Antibody Fv variants against a Saganbacteria four-helix bundle protein

The target is a four-helix bundle protein from Saganbacteria: MIFMFENLNVYKKAIDFVDNLYSLCDNLKQSSLSKIADQLRRASLSIPLNIAEGCGRFHNKERKQFYKVSRGSLHECVPLLEMLLRRKQLSKEEFINLYNNADQIGMMLNGLIRSVDNYVNRKADSRKAENPISV

The starting Fv, with heavy (HC) and light (LC) chains each numbered sequentially: VH: QVQLQQSGPELVRPGASVKMSCKASGYSNLYGLTHWVKQRPGQALEWIGMIIPYLELSTLNQKFRGKATLNVDKSSNTAYMQLSSLTSEDSAVYYCARRWFGKDYWGQGTTLTVSS VL: DIQMTQSPASLSASVGETVTITCRASENIESYSTWYQQKQGKSPQLLVYNTGNLAEGVPSRFSGSGSGTQFSLKINSLQPEDFGGYFCQHQYKVPPTFGGGTKLEVK

Predicted structure:
């Protein structure tokens, strides 16, 4: 059995992103960067976890809220990665690749949030049709 | 609403350089990416490169290294592209584009004509 | 670089018909397929991102599908405003290359 979120491209990309960032953090050589690394691990892991949590919610308002938290955590990763770039822990090319991956996940999260809005609109229309006076 | 306004058409001689601008107006996300794209008449689009405005961090398609240089003025929210050593192959429309919240915003294009 | 091979290069159709344009990537681009419409003399307009997500304001008669290396744009029940240029792009990695384009003309 496969959970619904396992088929979501945004979830798959978020997991790969987290894995990449954990590997980055594990290879950091300066102990002074440990707090940035811990924050980056926490923020990045929150991305797929909140996607999965939202998918398990019955109410669309709750689902959307979890997806928005996921997006916020994704945004948090960007300044943490910039800090690592400024501390020369990332090459320019490595940072640009991670930045582009984050941007792609962000677009996919925005699409996921929009899909909840479209479902709500369709469901509202269905409720009007579902209860016609006498068939 | 973001709008991208590109500089006007350019007519230049071979061997010269040109600098084009792309100014964002309205609310804009400084974390977004500004892309530059070339389109010769009747041909496909070619990706030139991109710049992250607030970091002033750019990368180019290898085909355009030595041809194009990307810059930005953060205070005016304006991206610039300079093309050097111009030839007739550089005659094209050049677009800038920015992605923002699942939308791409495109400038109107700058037409460059390189003519002897 | 990842090559995007788009077909057909030209397509004639009548209002009300259904058409499909395809794009093949030379490498796996997962779901990072994007489609643009470009009217004559105008800048491109986003239609579809991440394979099947319609951009805001795009009519539901447009749909995108595919995965991996094979992607398509389908336009059901063509309207007069749908004639023009179409092209794909991958946004999987740098450089995000474009397909060769498809000119959709009225028959």
């Amino acid at each position: 059995m496969i959970f619904m979120f396992e088929n979501l491209n945004v979830y798959k990309k978020a997991i790969d992103f987290v894995d990449n960032l954990y590997s980055l953090c594990d290879n950091l050589k300066q102990s002074s960067l440990s707090k940035i690394a811990d924050q980056l691990r926490r923020a990045s892991l929150s991305i797929p976890l909140n996607i999965a949590e939202g998918c398990g919610r019955f109410h669309n308002k709750e689902r959307k809220q979890f997806y928005k938290v996921s997006r916020g955590s994704l945004h948090e990763c960007v300044p943490l990665l910039e800090m690592l770039l400024r501390r020369k822990q990332l090459s320019k090319e490595e940072f640009i690749n991670l930045y582009n991956n984050a941007d792609q996940i962000g677009m996919m999260l925005n699409g996921l949030i929009r899909s909840v809005d479209n479902y709500v609109n369709r469901k509202a229309d269905s409720r009007k049709a579902e209860n016609p006076i006498s068939v | 609403q973001v709008q991208l306004q590109q500089s006007g058409p350019e007519l230049v001689r071979p061997g010269a350089s040109v600098k084009m601008s792309c100014k964002a107006s309205g609310y804009s996300n400084l974390y977004g990416l500004t892309h530059w794209v070339k389109q010769r008449p009747g041909q496909a689009l070619e990706w030139i490169g991109m710049i992250i405005p607030y970091l002033e961090l750019s990368t180019l398609n290898q085909k355009f290294r030595g041809k194009a240089t990307l810059n930005v003025d953060k205070s005016s929210n304006t991206a610039y592209m300079q093309l050097s050593s111009l030839t007739s192959e550089d005659s094209a429309v050049y677009y800038c584009a920015r992605r923002w919240f699942g939308k791409d915003y495109w400038g109107q294009g700058t037409t460059l004509t390189v003519s002897s | 670089d990842i090559q995007m091979t788009q077909s057909p290069a030209s397509l004639s159709a009548s209002v009300g018909e259904t058409v499909t344009i395809t794009c093949r990537a030379s490498e796996n681009i997962e779901s990072y397929s994007t489609w643009y419409q470009q009217k004559q003399g105008k800048s491109p307009q986003l239609l579809v991102y991440n394979t099947g997500n319609l951009a805001e304001g795009v009519p539901s008669r447009f749909s995108g599908s595919g995965s991996g290396t094979q992607f398509s744009l389908k336009i059901n029940s063509l309207q007069p405003e749908d004639f023009g240029g179409y092209f794909c792009q991958h946004q999987y990695k740098v450089p995000p290359t474009f397909g060769g384009g498809t000119k959709l003309e009225v028959k």

All structures and effects described here are a model's predictions, plausible but untested by experiment.

Variant 1. HC Leu57Glu probably leaves the binder holding the target far less tightly. Leu57 rests against target Lys92, Phe95 and Ile96, whereas the variant cannot be placed reliably. A carboxylate likely suits this greasy patch poorly, despite the nearby lysine.

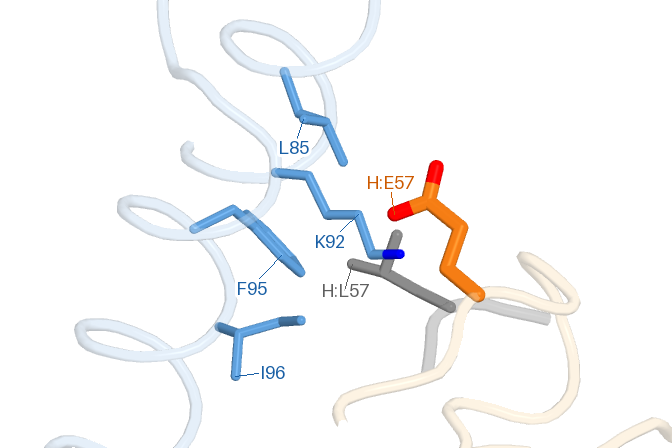
HC Leu57Glu overlaid on the baseline pose near target Lys92, Phe95 and Ile96, with the old side chain gray, the new orange and target residues blue. Each close-up shows one of several predicted models, with close polar atoms joined by dashes; the description keeps to bonds found in a majority of the models.

Variant 2. If the binder takes HC Phe101Met, its complex is expected to form about as readily. Both hydrophobic side chains only graze target Asn110, and the baseline stays.

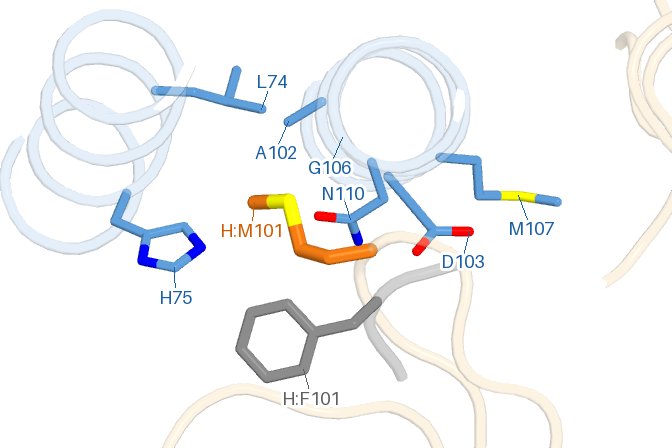
HC Phe101Met near target Leu74, His75 and Asn110, with the old binder overlaid on the new pose.

Variant 3. With HC Leu57Arg/Phe101Leu, predicted binding weakens sharply, and no dependable pose emerges. Phe101 has little contact to lose, so suspicion falls on Arg57, which would bring a positive charge to the patch beside target Lys92. Neither substitution is tested alone.

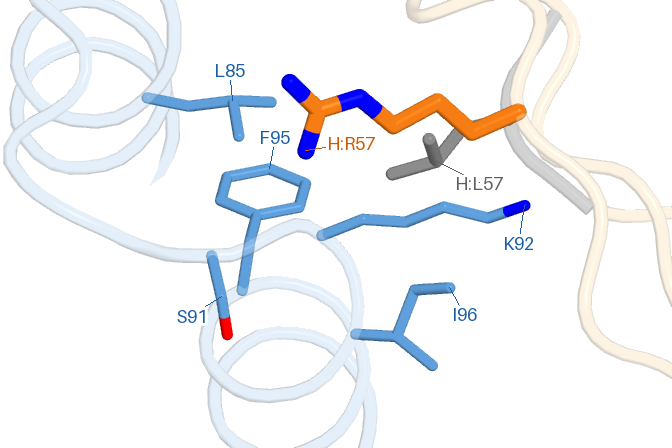
HC Leu57Arg overlaid on the baseline pose near target Lys92, Phe95 and Ile96.

Variant 4. HC Leu57Phe/Thr59Ile/Gly102Arg with LC Tyr32Thr probably loosens binding greatly. HC Leu57 and Thr59 both lean on target Ile96, where larger side chains may crowd, and threonine lacks LC Tyr32's reach toward target Lys13 and Gln104. Without a credible pose, these causes cannot be separated.

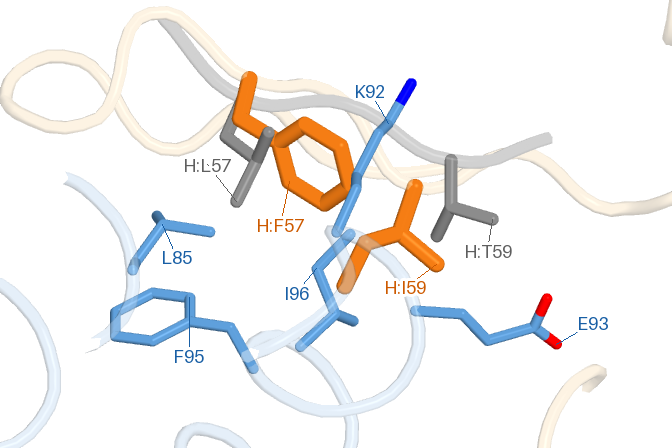
HC Leu57Phe/Thr59Ile overlaid on the baseline pose near target Lys92, Phe95 and Ile96.

Variant 5. Given HC Tyr54Asp/Leu55Ile/Leu57Phe/Phe101Leu, the complex is predicted to form far less readily. Its geometry is uncertain. Aspartate would replace Tyr54's hydrogen bond to target Glu82 with a like charge, and the bulky Phe57 recurs, but neither can be singled out.

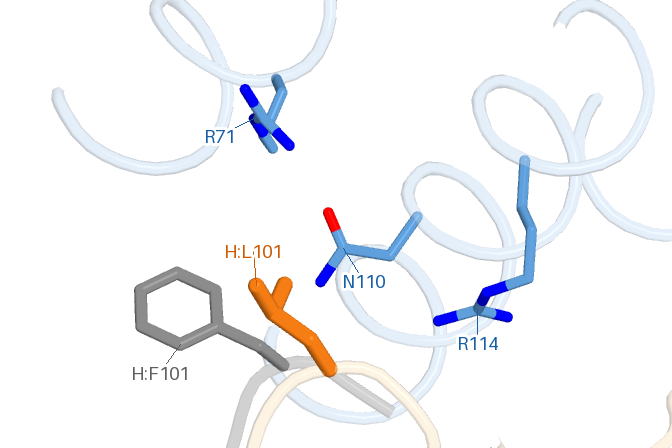
HC Phe101Leu overlaid on the baseline pose near target Arg71, Asn110 and Arg114.

Variant 6. With HC Leu55Ile alone, modelled binding holds steady. Isoleucine sits against target Glu82 and Phe95 as leucine does, so this substitution by itself is unlikely to explain variant 5. The baseline keeps leucine.

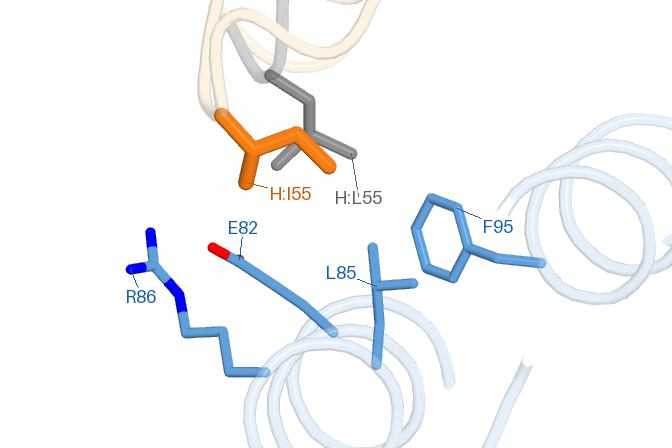
HC Leu55Ile near target Glu82, Leu85 and Phe95.

Variant 7. HC Leu57Trp/Arg99Lys probably leaves the binder much more weakly attached, and the model settles on no pose. Tryptophan may be too large for the site by target Phe95 and Ile96, although lysine could also disturb Arg99's packing against target Met107.

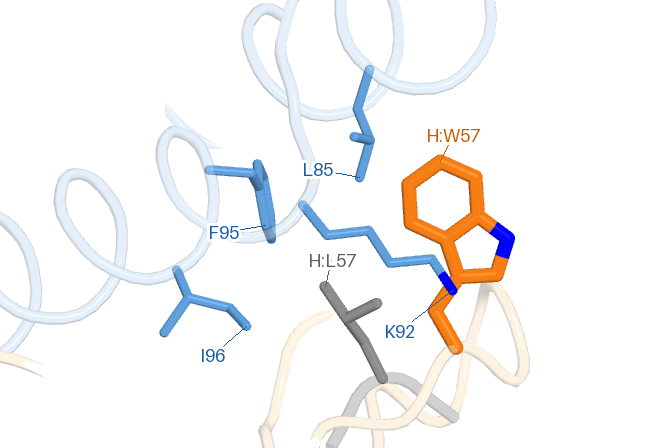
HC Leu57Trp near target Lys92, Phe95 and Ile96.

Variant 8. If the binder takes LC Tyr49Phe/Tyr92Phe, the complex should form about as readily, by the model's estimate. Tyr49 skims target Met107, Gly111 and Arg114, while Phe49 settles against Met107 and Met108. Position 92 makes no lasting contact either way. The added packing brings no clear benefit, and both tyrosines stay.

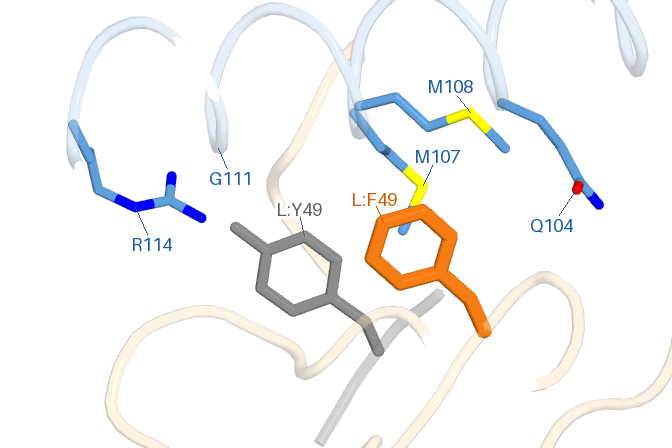
LC Tyr49Phe near target Met107, Met108 and Gly111.

Variant 9. With HC Phe101Met and LC Ala55Met, predicted binding improves, making this the baseline. Where Phe101 only brushes target Asn110, the flexible Met101 nestles against Leu74, His75, Asp103 and Gly106, and backbone hydrogen bonds link it to Asp103 and Asn110. HC Arg99 leaves target Met107. LC position 55 has no stable target contact before or after, yet Phe101Met alone is neutral, so LC Met55 may help indirectly, perhaps by positioning CDR-H3.

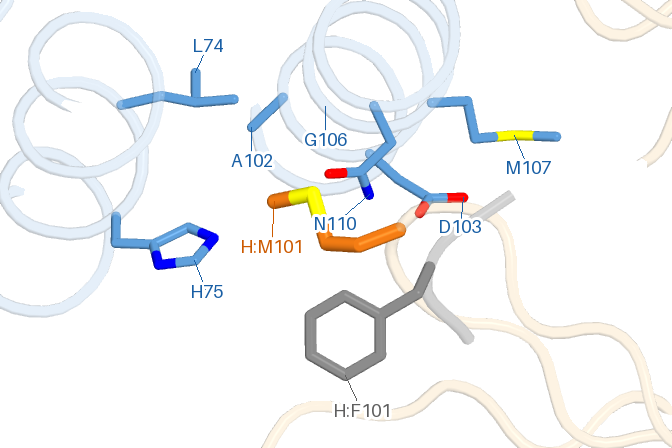
HC Phe101Met near target Leu74, His75, Asp103 and Asn110, with the old binder overlaid on the new pose.

Variant 10. LC Ser31Gln probably weakens the binder's hold and is not kept. Ser31 hydrogen-bonds to target Lys13, whereas the longer glutamine lies against Asn9 instead. LC Gln91 also loses its hydrogen bond to target Gln104, suggesting that this polar edge depends on close spacing.

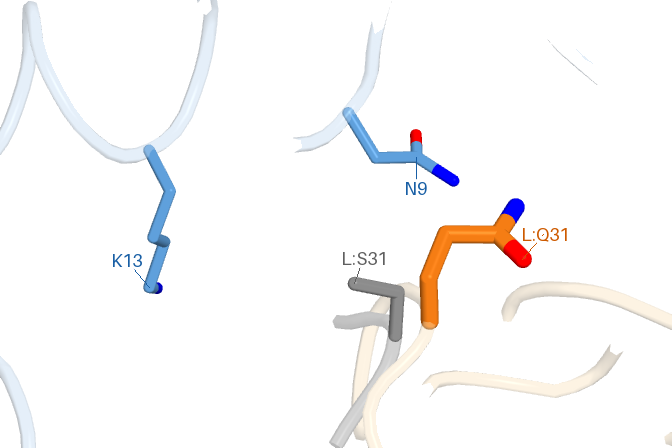
LC Ser31Gln near target Asn9 and Lys13.

Variant 11. Given HC Ile52Met/Tyr54Phe/Ser58Tyr and LC Asn50Phe, the complex is expected to form far less readily. In the baseline, HC Ile52 touches target Phe95 and Tyr99, Tyr54 now also rests on Tyr99, and Ser58 has a backbone hydrogen bond to Lys92. LC Asn50 meets target Met108. The new aromatic bulk may overfill the interface, but no trustworthy pose shows where.

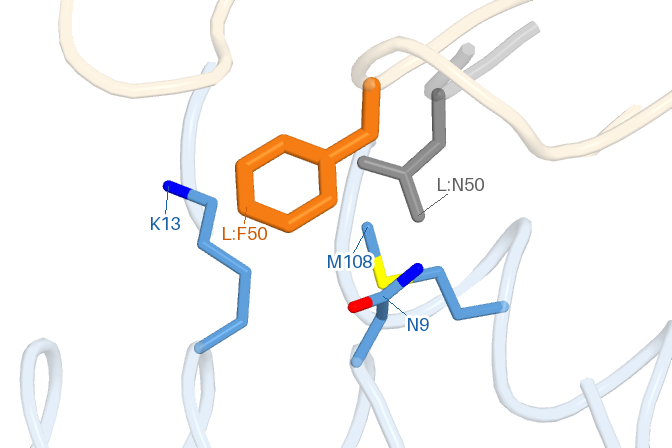
LC Asn50Phe near target Asn9, Lys13 and Met108.

Variant 12. With HC Leu55Ile/Thr59Pro/Gly102Glu and LC Tyr32Arg, predicted binding falls steeply and the pose is unresolved. LC Tyr32 lies against target Lys13 and Gln104 and hydrogen-bonds to Asn101, so arginine there may be repelled by the lysine. Proline could distort the HC strand facing target Ile96, and Glu102 adds charge near target Met107. Any of these might contribute.

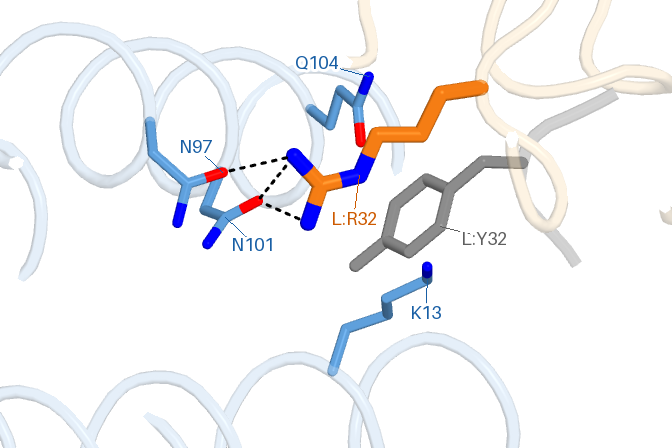
LC Tyr32Arg near target Lys13, Asn101 and Gln104.

Variant 13. HC Leu33Ala/Tyr54Arg/Leu57Ala/Gly102Thr probably tightens binding, and becomes the baseline. Arg54 trades packing on target Tyr99 for a salt bridge with Glu82. Thr102 turns a glancing contact with target Met107 into packing and hydrogen-bonds to Asn110. The alanines give up contact: position 33 leaves target Tyr99, and 57 retains only Ile96. HC Met50 gains target Asn100, while Ser58 and Met101 lose their backbone bonds to Lys92 and Asn110, and Met101 its packing on Asp103. Smaller side chains may let the binder reseat, but the credit belongs to the whole set.

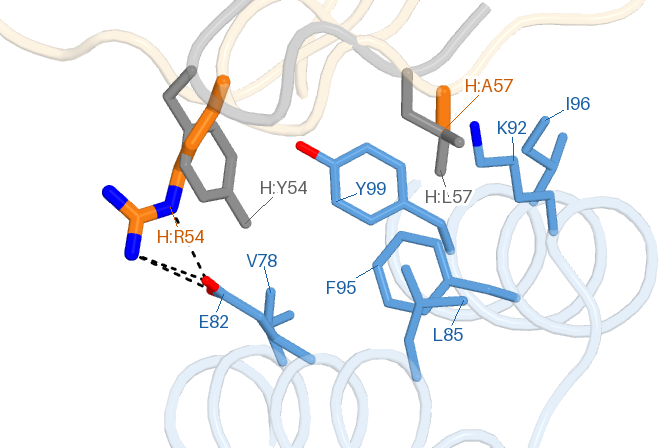
HC Tyr54Arg/Leu57Ala near target Glu82, Phe95, Ile96 and Tyr99.

Variant 14. If the binder takes HC Asn29His, its complex is predicted to form as readily as before. Neither residue engages the target consistently, and asparagine stays.

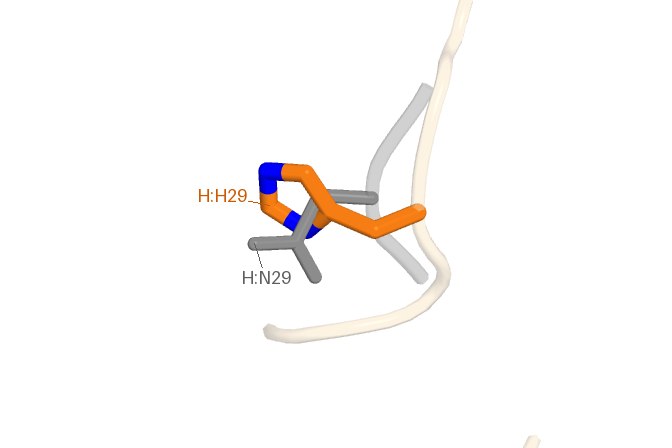
HC Asn29His, with no target residue close enough to draw.

Variant 15. With HC Leu55Val, modelled binding improves, and valine joins the baseline. It keeps leucine's contacts with target Glu82 and Phe95 and adds Leu85. HC Ile52 now reaches target Ile96, and Arg54 packs against Glu82. Since isoleucine is neutral in the earlier background, smaller size rather than branching may be what lets CDR-H2 sit closer.

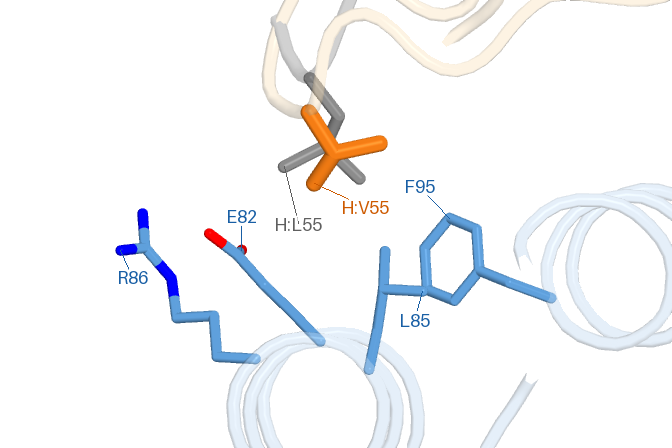
HC Leu55Val near target Glu82, Leu85 and Phe95.

Variant 16. HC Arg54Glu with LC Glu56Asp probably leaves binding about as tight, and neither is kept. HC Glu54 swaps the salt bridge to target Glu82 for a like-charge approach, but gains a backbone hydrogen bond with Arg86. LC Asp56 forms a salt bridge with target Arg114, which Glu56 only skims. Nearby contacts also shift, including the loss of LC Asn50's packing on target Met108. Gains and losses may cancel.

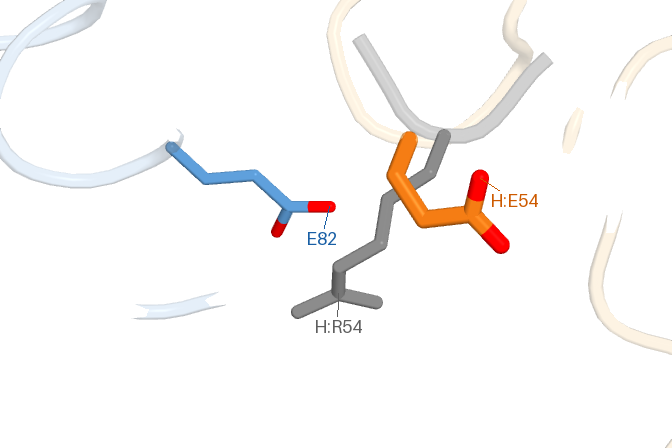
HC Arg54Glu near target Glu82.

Variant 17. Given LC Asn53Ser, the complex is expected to form about as readily. Asparagine's faint contact with target Met108 and Gly111 disappears at no apparent cost, and the baseline stands.

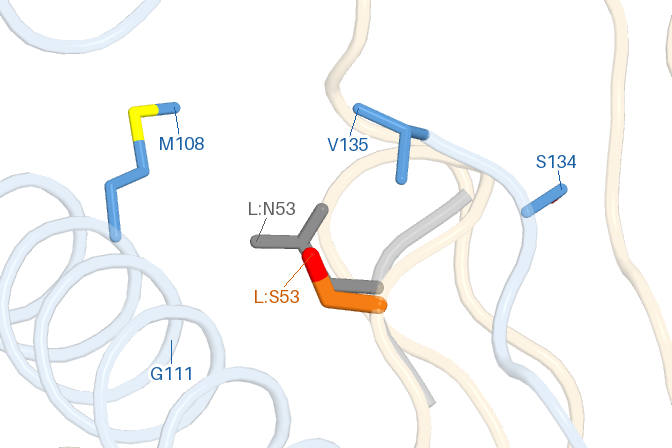
LC Asn53Ser near target Met108 and Gly111.

The best design is variant 15, carrying HC Leu33Ala/Tyr54Arg/Leu55Val/Leu57Ala/Phe101Met/Gly102Thr and LC Ala55Met. It has a confidently modelled interface and is predicted to bind far better than the start.

Its sequence: VH: QVQLQQSGPELVRPGASVKMSCKASGYSNLYGATHWVKQRPGQALEWIGMIIPRVEASTLNQKFRGKATLNVDKSSNTAYMQLSSLTSEDSAVYYCARRWMTKDYWGQGTTLTVSS VL: DIQMTQSPASLSASVGETVTITCRASENIESYSTWYQQKQGKSPQLLVYNTGNLMEGVPSRFSGSGSGTQFSLKINSLQPEDFGGYFCQHQYKVPPTFGGGTKLEVK

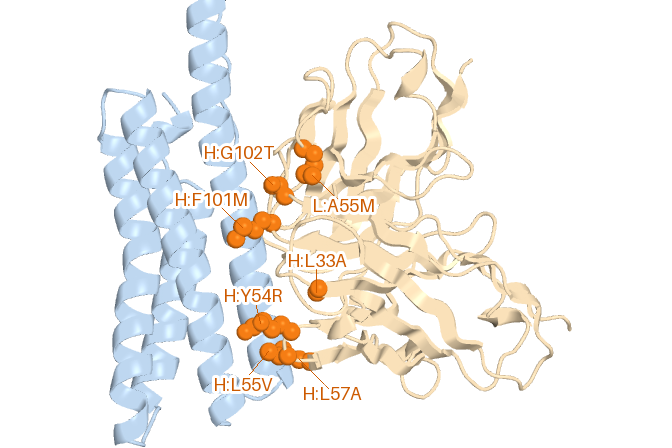
The final complex, with the target pale blue, the binder pale orange and side chains that differ from the start as orange spheres.

The predictions favor compact hydrophobic residues against the target's helical patch of Leu85, Phe95, Ile96 and Tyr99: HC Ile52, Val55 and Ala57, flanked by Met50 and Thr59. Every variant with a charged or aromatic residue at HC 57 fares far worse, though only glutamate is tested alone. HC Arg54 complements target Glu82, but its salt bridge may be dispensable.

In CDR-H3, the model favors HC Trp100 against target Val78, Tyr99 and Asp103, a flexible Met101 by Leu74 and His75 when accompanied by LC Met55, and a small, polar Thr102 at Met107 and Asn110. Charged residues at HC 102 appear only in combinations that fare poorly.

On the light chain, the predictions support keeping Glu30 and the short Ser31 by target Lys13, the aromatic Tyr32 against Lys13, Gln104 and Met108, and Gln91's hydrogen bond to Gln104. LC Tyr49 and Asn50 cover target Met107 and Met108, with phenylalanine tolerated at 49. Overall, the model favors close fit over added bulk, especially in CDR-H2.